The target was an SHSP domain-containing protein from Acidobacteriota.

Target sequence: MLSFPEAAELADEVRRLFDDLQQAHDAAPGGLHAPPIDVVEREEFVEVVLDLAGVSPEDVRVLFKNNTLVIAGCKWPAAGAVVGATAFHLVERSFGRFARAVRITATLDLSRARATMTEGELRVRLPRLNSGQEFVIPIEKVV

Starting minibinder sequence: PLIVEIDVEGMTPEDLEETYNEMVEIAEEYDDVRVYLHKAENMTPEGKDIYEELAIMLFMQFGPNVVEN

Computed backbone of the complex, before any changes:
Amino acid sequence: MLSFPEAAELADEVRRLFDDLQQAHDAAPGGLHAPPIDVVEREEFVEVVLDLAGVSPEDVRVLFKNNTLVIAGCKWPAAGAVVGATAFHLVERSFGRFARAVRITATLDLSRARATMTEGELRVRLPRLNSGQEFVIPIEKVV
Amino acid sequence: PLIVEIDVEGMTPEDLEETYNEMVEIAEEYDDVRVYLHKAENMTPEGKDIYEELAIMLFMQFGPNVVEN
Repeated sequence: MLSFPEAAELADEVRRLFDDLQQAHDAAPGGLHAPPIDVVEREEFVEVVLDLAGVSPEDVRVLFKNNTLVIAGCKWPAAGAVVGATAFHLVERSFGRFARAVRITATLDLSRARATMTEGELRVRLPRLNSGQEFVIPIEKVV
Repeated sequence: PLIVEIDVEGMTPEDLEETYNEMVEIAEEYDDVRVYLHKAENMTPEGKDIYEELAIMLFMQFGPNVVEN
């Protein structure tokens, strides 16, 4: 769990992201939910995968701050007005704003981080810093 | 699962921090926690701001175990 200052700071960032999305769509989205998430650590990278079926890539934001990956966005209902008499018999799909935060303690090379979204799956790959990096430590000559 | 009910009515910023810290302690002690977050019907702008901040903090970290009511 994040400390209160860390959580509050990230929540402020997420609120700004939600405000941007609401303005872009000129609409107020529904409630708040949390999509399923997997976090897998490998030798070369950490990979985070979310199920975001029906979410447009333009409506998702990925940021990394304070050793925490934050994924936030909005799933908008299908376009179109409800006209005439409508009966909703079963509504189980989640719509509206979502956010997830995952602390990642591995040392990462964020300059090589990549995010892709295909077939309703958001995949964030965060390479580990020790991958392929080499340092030569010079030997000091004392006179 | 441990059921936690949170009502933000009359909550101050100090109450927000205390409530969040209590949730951290609960999450460290219990493996299965479900959180019900209740809106007040007539929230002031300050109350709505506090509710939104707490809701985002909890949803980010508890995932599907948080439900707005």

Every structure and binding outcome described here was computed rather than measured.

## Variant 1: G63→L

Binder G63, in the loop after helix 2, grazed target A34 and R100. With G63→L, the binder was predicted to bind less tightly. Leucine rested against A34, but contacts with target M1, L2 and A99 were lost elsewhere. The loop may have needed glycine's flexibility.

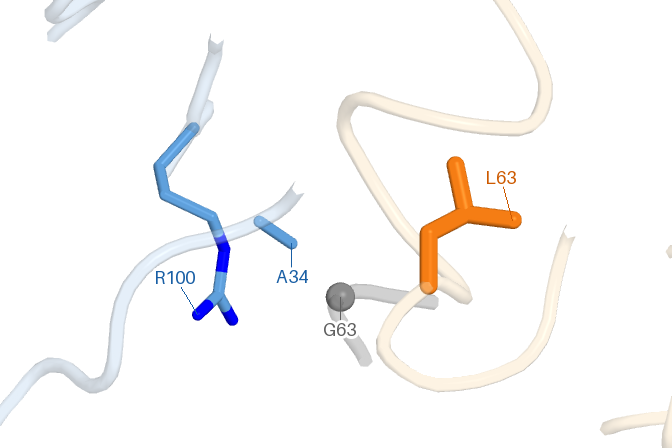
G63→L near target A34 and R100, with the old side chain gray, the new one orange and target residues blue. Each close-up shows one of several predicted models, with close polar atoms joined by dashes; only those that persist from model to model count as bonds in the text.

## Variant 2: V24→T/E53→Y

Binder V24, in helix 1, touched target M1, while E53, in helix 2, lay near the like-charged target D12. The model indicated essentially unaltered binding. T24 still touched M1, and Y53 met target A11, D12 and R15, hydrogen-bonding to D12. Removing the repulsion brought no net benefit in this pairing.

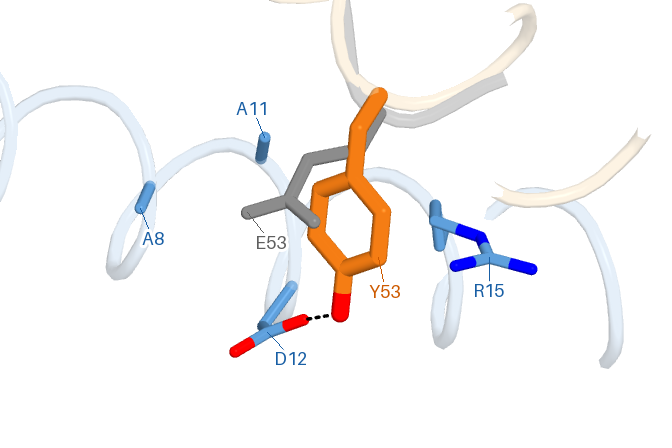
E53→Y with target A8, A11, D12 and R15.

## Variant 3: E17→L/P64→L

Binder E17, in helix 1, lay against target F4, and loop residue P64 skimmed target A34 and R100. The variant underperformed the incumbent in prediction. L17 kept F4 and L64 only brushed A34, so the added hydrophobicity found no new partner. Neither swap could be blamed individually.

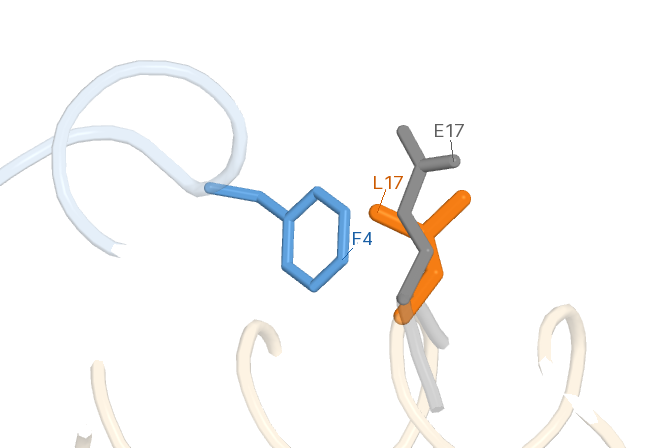
E17→L beside target F4.

## Variant 4: F59→L/G63→S

Binder F59, in helix 2, contacted target L32 and H33, and G63 lightly touched A34 and R100. Computed binding was weaker than the incumbent's. L59 additionally reached target A34, F98 and A99, while S63 grazed A34. Losing the glycine, already costly in variant 1, may have outweighed the broader packing.

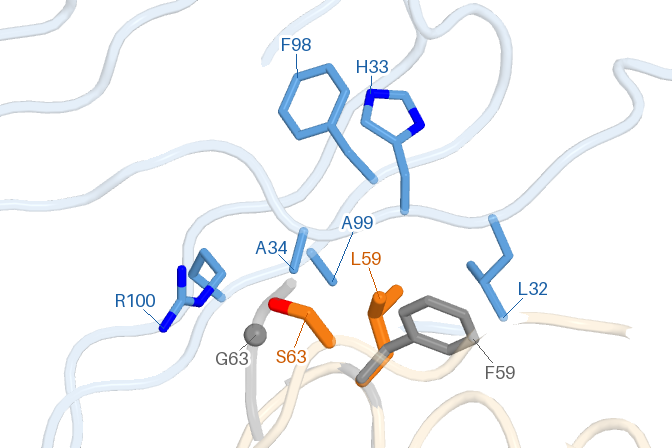
F59→L/G63→S with target L32, H33, A34, F98, A99 and R100.

## Variant 5: E53→Q/F59→I

Binder E53 faced the negative charge of target D12, and F59 sat against target L32 and H33. With both swaps, the binder was expected to bind more tightly, and this variant became the incumbent. Neutral Q53 hydrogen-bonded to target D12, R15 and the A8 backbone, while I59 extended its packing to A34. Charge relief, a closer fit or both could have accounted for the gain.

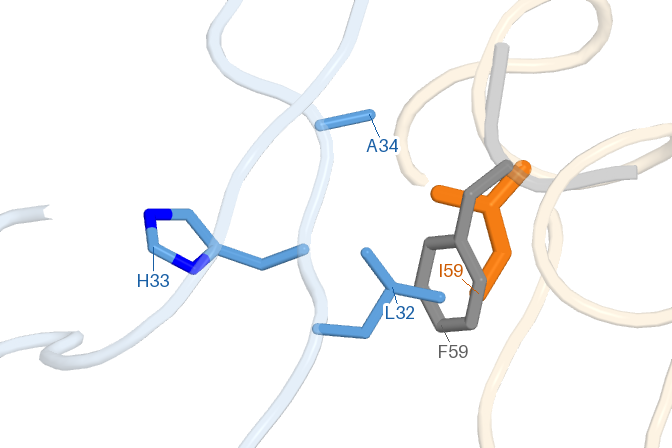
F59→I against target L32, H33 and A34.

## Variant 6: I56→E/G63→D

Binder I56, in helix 2, nestled among target A11, V14, R15 and F18, whereas G63 sat at the fringe by A34 and R100. The model showed severely impaired binding. E56 formed a salt bridge with R15 but left its other partners, D63 touched A34, and binder Q53 lost its hydrogen bonds. Placing a charge at a largely hydrophobic patch probably compounded the loss of glycine.

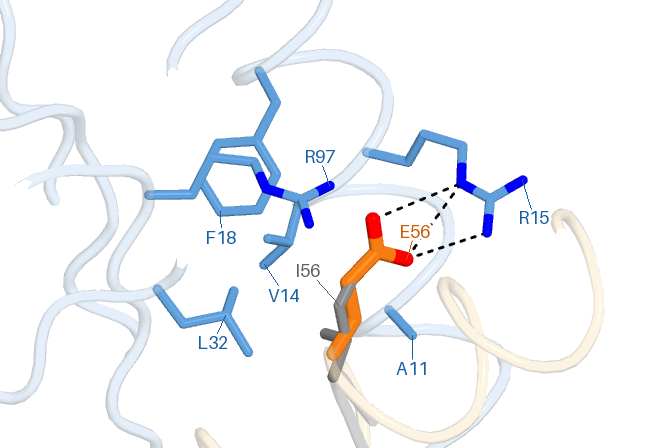
I56→E with target A11, V14, R15, F18, L32 and R97.

## Variant 7: G63→Y

Binder G63 made only glancing contact with target A34 and R100. The variant was predicted to underperform the incumbent. Tyrosine found no stable partner, and some packing against target M1 and L2 disappeared. This again suggested that the loop favored glycine.

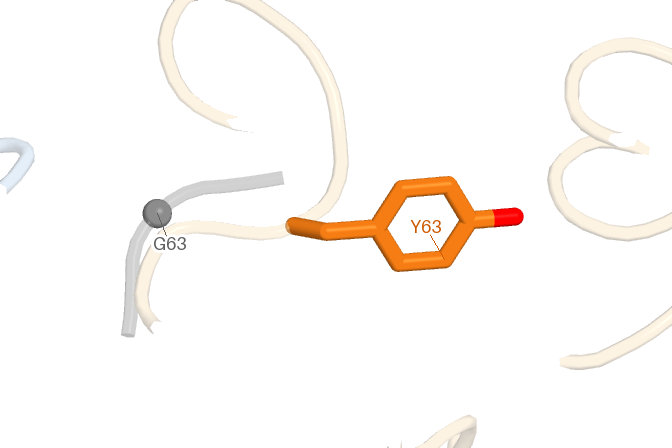
G63→Y, with the old binder laid onto the new pose and no target residue near enough to draw.

## Variant 8: A55→I

Binder A55, in helix 2, just reached target L32. Modelled binding was on par with the incumbent's, and the swap was not kept. Isoleucine packed more fully against L32, but this peripheral contact apparently added little.

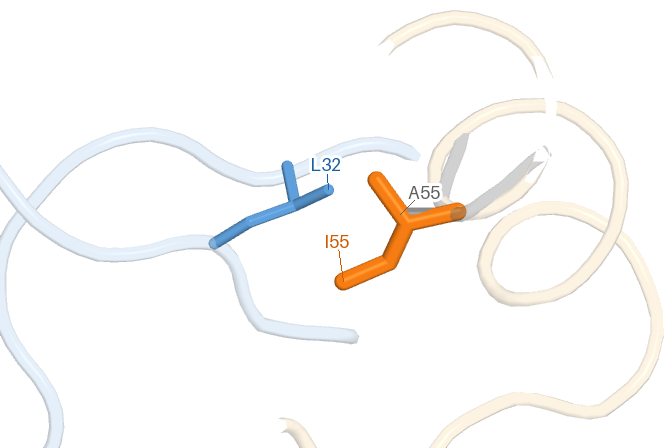
A55→I beside target L32.

## Variant 9: L16→F/M60→L

Binder L16, in helix 1, brushed target F4. M60, in helix 2, contacted target L10, A99, R100 and A101, with backbone hydrogen bonds to the last two. The variant was predicted to bind about as tightly as the incumbent. F16 lay against F4, while L60 contacted L10, A11, V14 and A101 without those hydrogen bonds. The swaps could have been individually neutral or have offset each other.

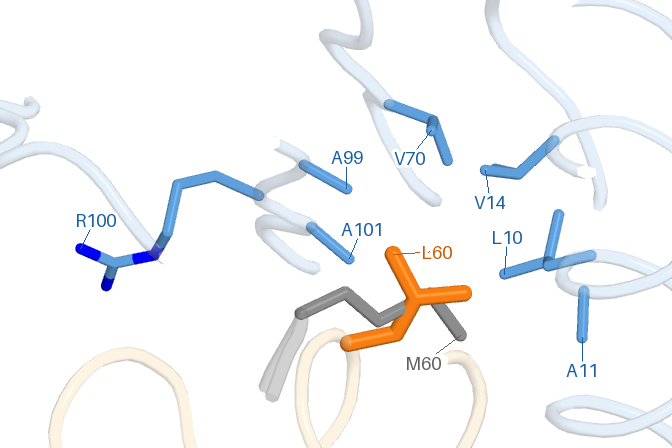
M60→L among target L10, A11, V14, V70, A99, R100 and A101.

## Variant 10: E52→K/Q61→K

In helix 2, binder E52 touched target R15 and formed a salt bridge with R97. Q61 contacted target M1 and L2, hydrogen-bonding to the L2 backbone. The model returned greatly impaired binding. K52 lost the bridge and put a positive charge beside R15, while K61 retained only M1. Repulsion and the missing polar links were plausible causes, though their shares were unresolved.

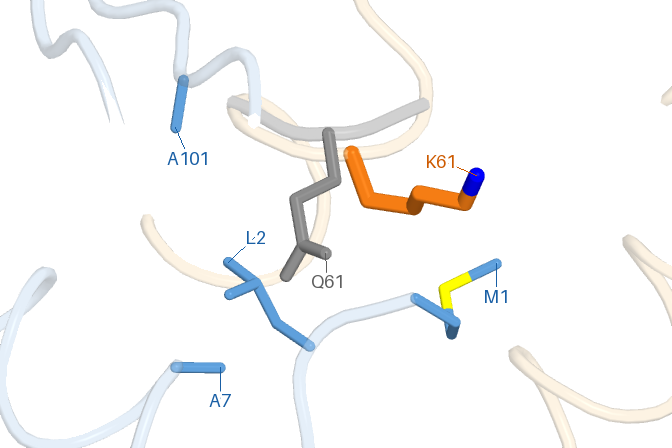
Q61→K with target M1, L2, A7 and A101.

## Variant 11: L16→H/E17→Q

Binder L16 grazed target F4, and E17 rested on it. In prediction, the variant performed like the incumbent. H16 and Q17 both lay against F4, suggesting that this edge accepted polar residues and did not need the charge at 17.

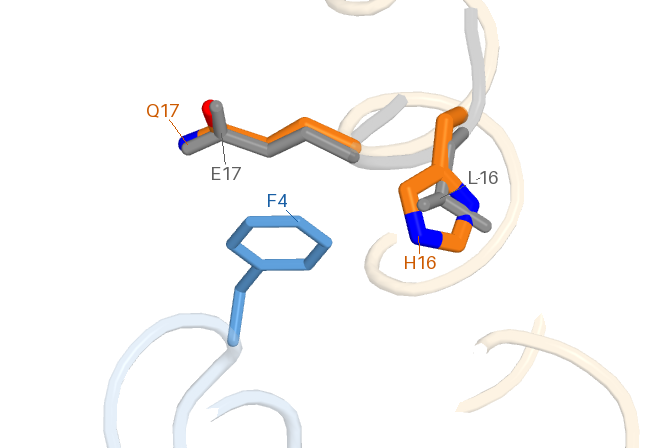
L16→H/E17→Q beside target F4.

## Variant 12: M60→L

Binder M60 spanned target L10 and the A99–A101 strand, hydrogen-bonding to R100 and A101. With this swap alone, computed binding was stronger, and the variant became the incumbent. L60 gave up those bonds but contacted L10, A11, V14 and A101, and binder P64 settled against target A34. Branched leucine probably fitted the hydrophobic space between the target's helix and strand better. By comparison, L16→F seemed to have masked this benefit in variant 9.

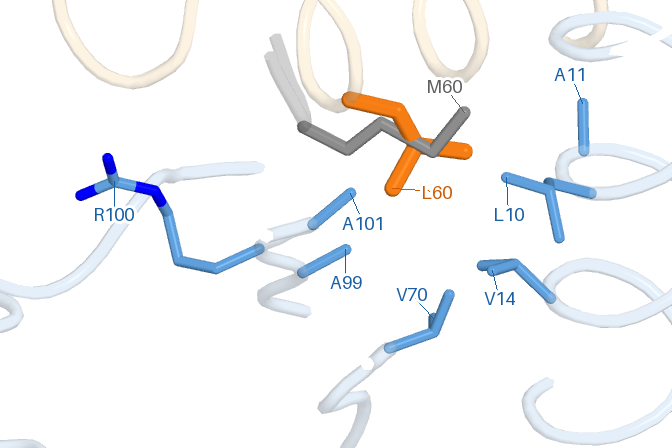
M60→L among target L10, A11, V14, V70, A99, R100 and A101.

## Variant 13: Y20→V

Binder Y20, in helix 1, lay against target F4 and A7 and hydrogen-bonded to the L2 backbone. With Y20→V, the binder was predicted to bind far less tightly. Valine retained only F4, presumably because it was too short to reach A7 and had no hydroxyl to offer L2.

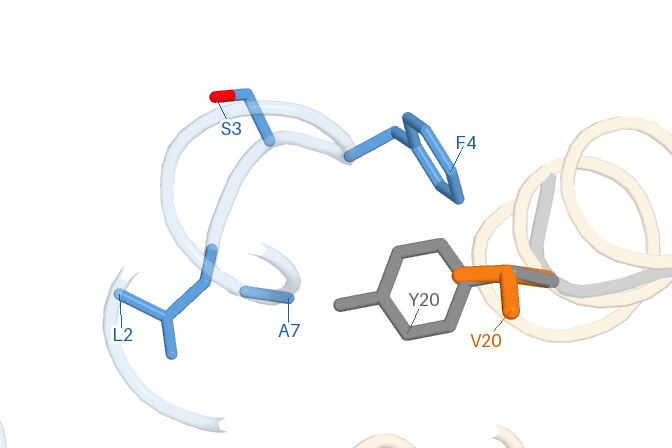
Y20→V with target L2, S3, F4 and A7.

## Variant 14: Y20→D

The same binder tyrosine linked target L2, F4 and A7. The model indicated sharply impaired binding. Aspartate also kept only F4. Since short nonpolar and short charged residues both fared poorly, tyrosine's reach, ring and hydroxyl were probably what suited this site.

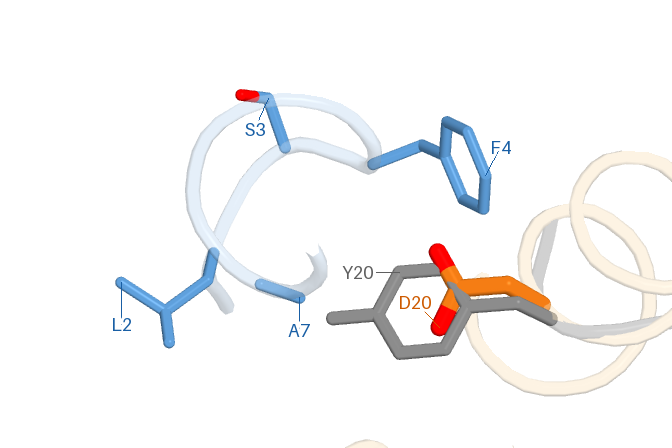
Y20→D with target L2, S3, F4 and A7.

## Variant 15: M57→K

Binder M57, in helix 2, contacted target F4, A7 and A8. The variant was predicted to match the incumbent and was not kept. Lysine preserved those contacts, probably through its long aliphatic stem. Binder Q53 lost its hydrogen bonds without an evident penalty, suggesting that they were not essential.

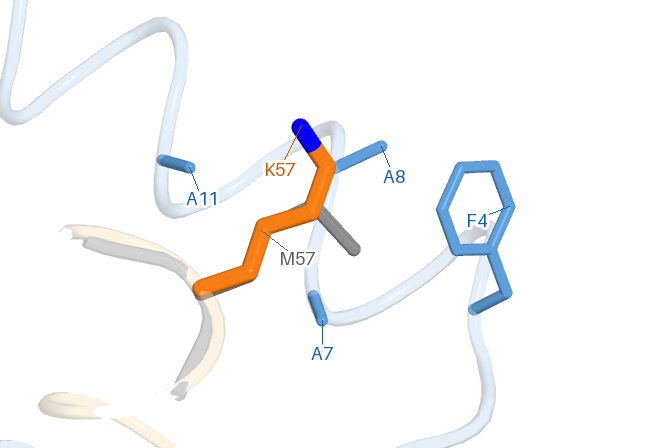
M57→K with target F4, A7, A8 and A11.

## Variant 16: A27→G/I56→H

Binder A27, in helix 1, skimmed target M1, and I56 filled the patch formed by target A11, V14, R15 and F18. Modelled binding was far weaker than the incumbent's. G27 still grazed M1, but H56 lost V14, and binder Q53's hydrogen bonds disappeared. As in variant 6, a polar residue probably suited the patch poorly, although glycine could also have destabilized helix 1.

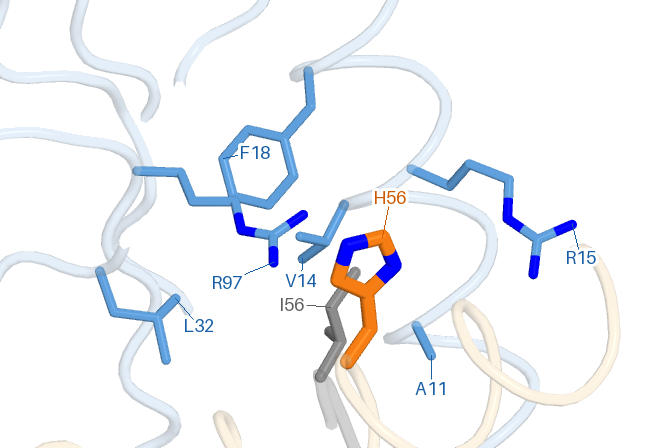
I56→H with target A11, V14, R15, F18, L32 and R97.

## Final design and target preferences

The best design was variant 12, carrying E53→Q/F59→I/M60→L. It was predicted to bind far better than the starting design, with a confidently modelled interface.

Final sequence: PLIVEIDVEGMTPEDLEETYNEMVEIAEEYDDVRVYLHKAENMTPEGKDIYEQLAIMLILQFGPNVVEN

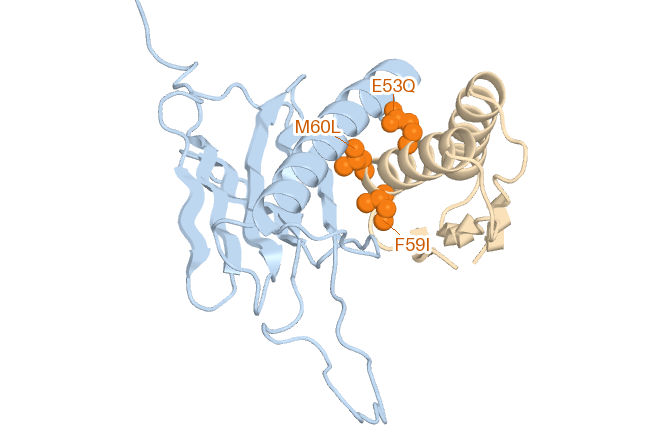
The final complex, with the target pale blue, the binder pale orange and side chains differing from the start as orange spheres.

The predictions favored aliphatic side chains along binder helix 2: I56 against target A11, V14, R15 and F18, L60 between L10, V14 and A101, and I59 against L32–A34. Around these, the best design had neutral Q53 beside target D12, acidic D49 and E52 paired with target R15 and R97, and Q61 bonded to the target L2 backbone. Binder Y20 appeared to anchor the target's N-terminus, and the loop preferred G63. Evidence was most direct at binder positions 20, 60 and 63, where single swaps changed the outcome.

The predictions argued against shortening Y20 or replacing G63 and, from paired swaps only, against polar residues at 56 or lysines at 52 and 61. Binder positions 16, 17, 24, 55 and 57 tolerated some changes, but added contacts at the edge did not by themselves improve predicted binding.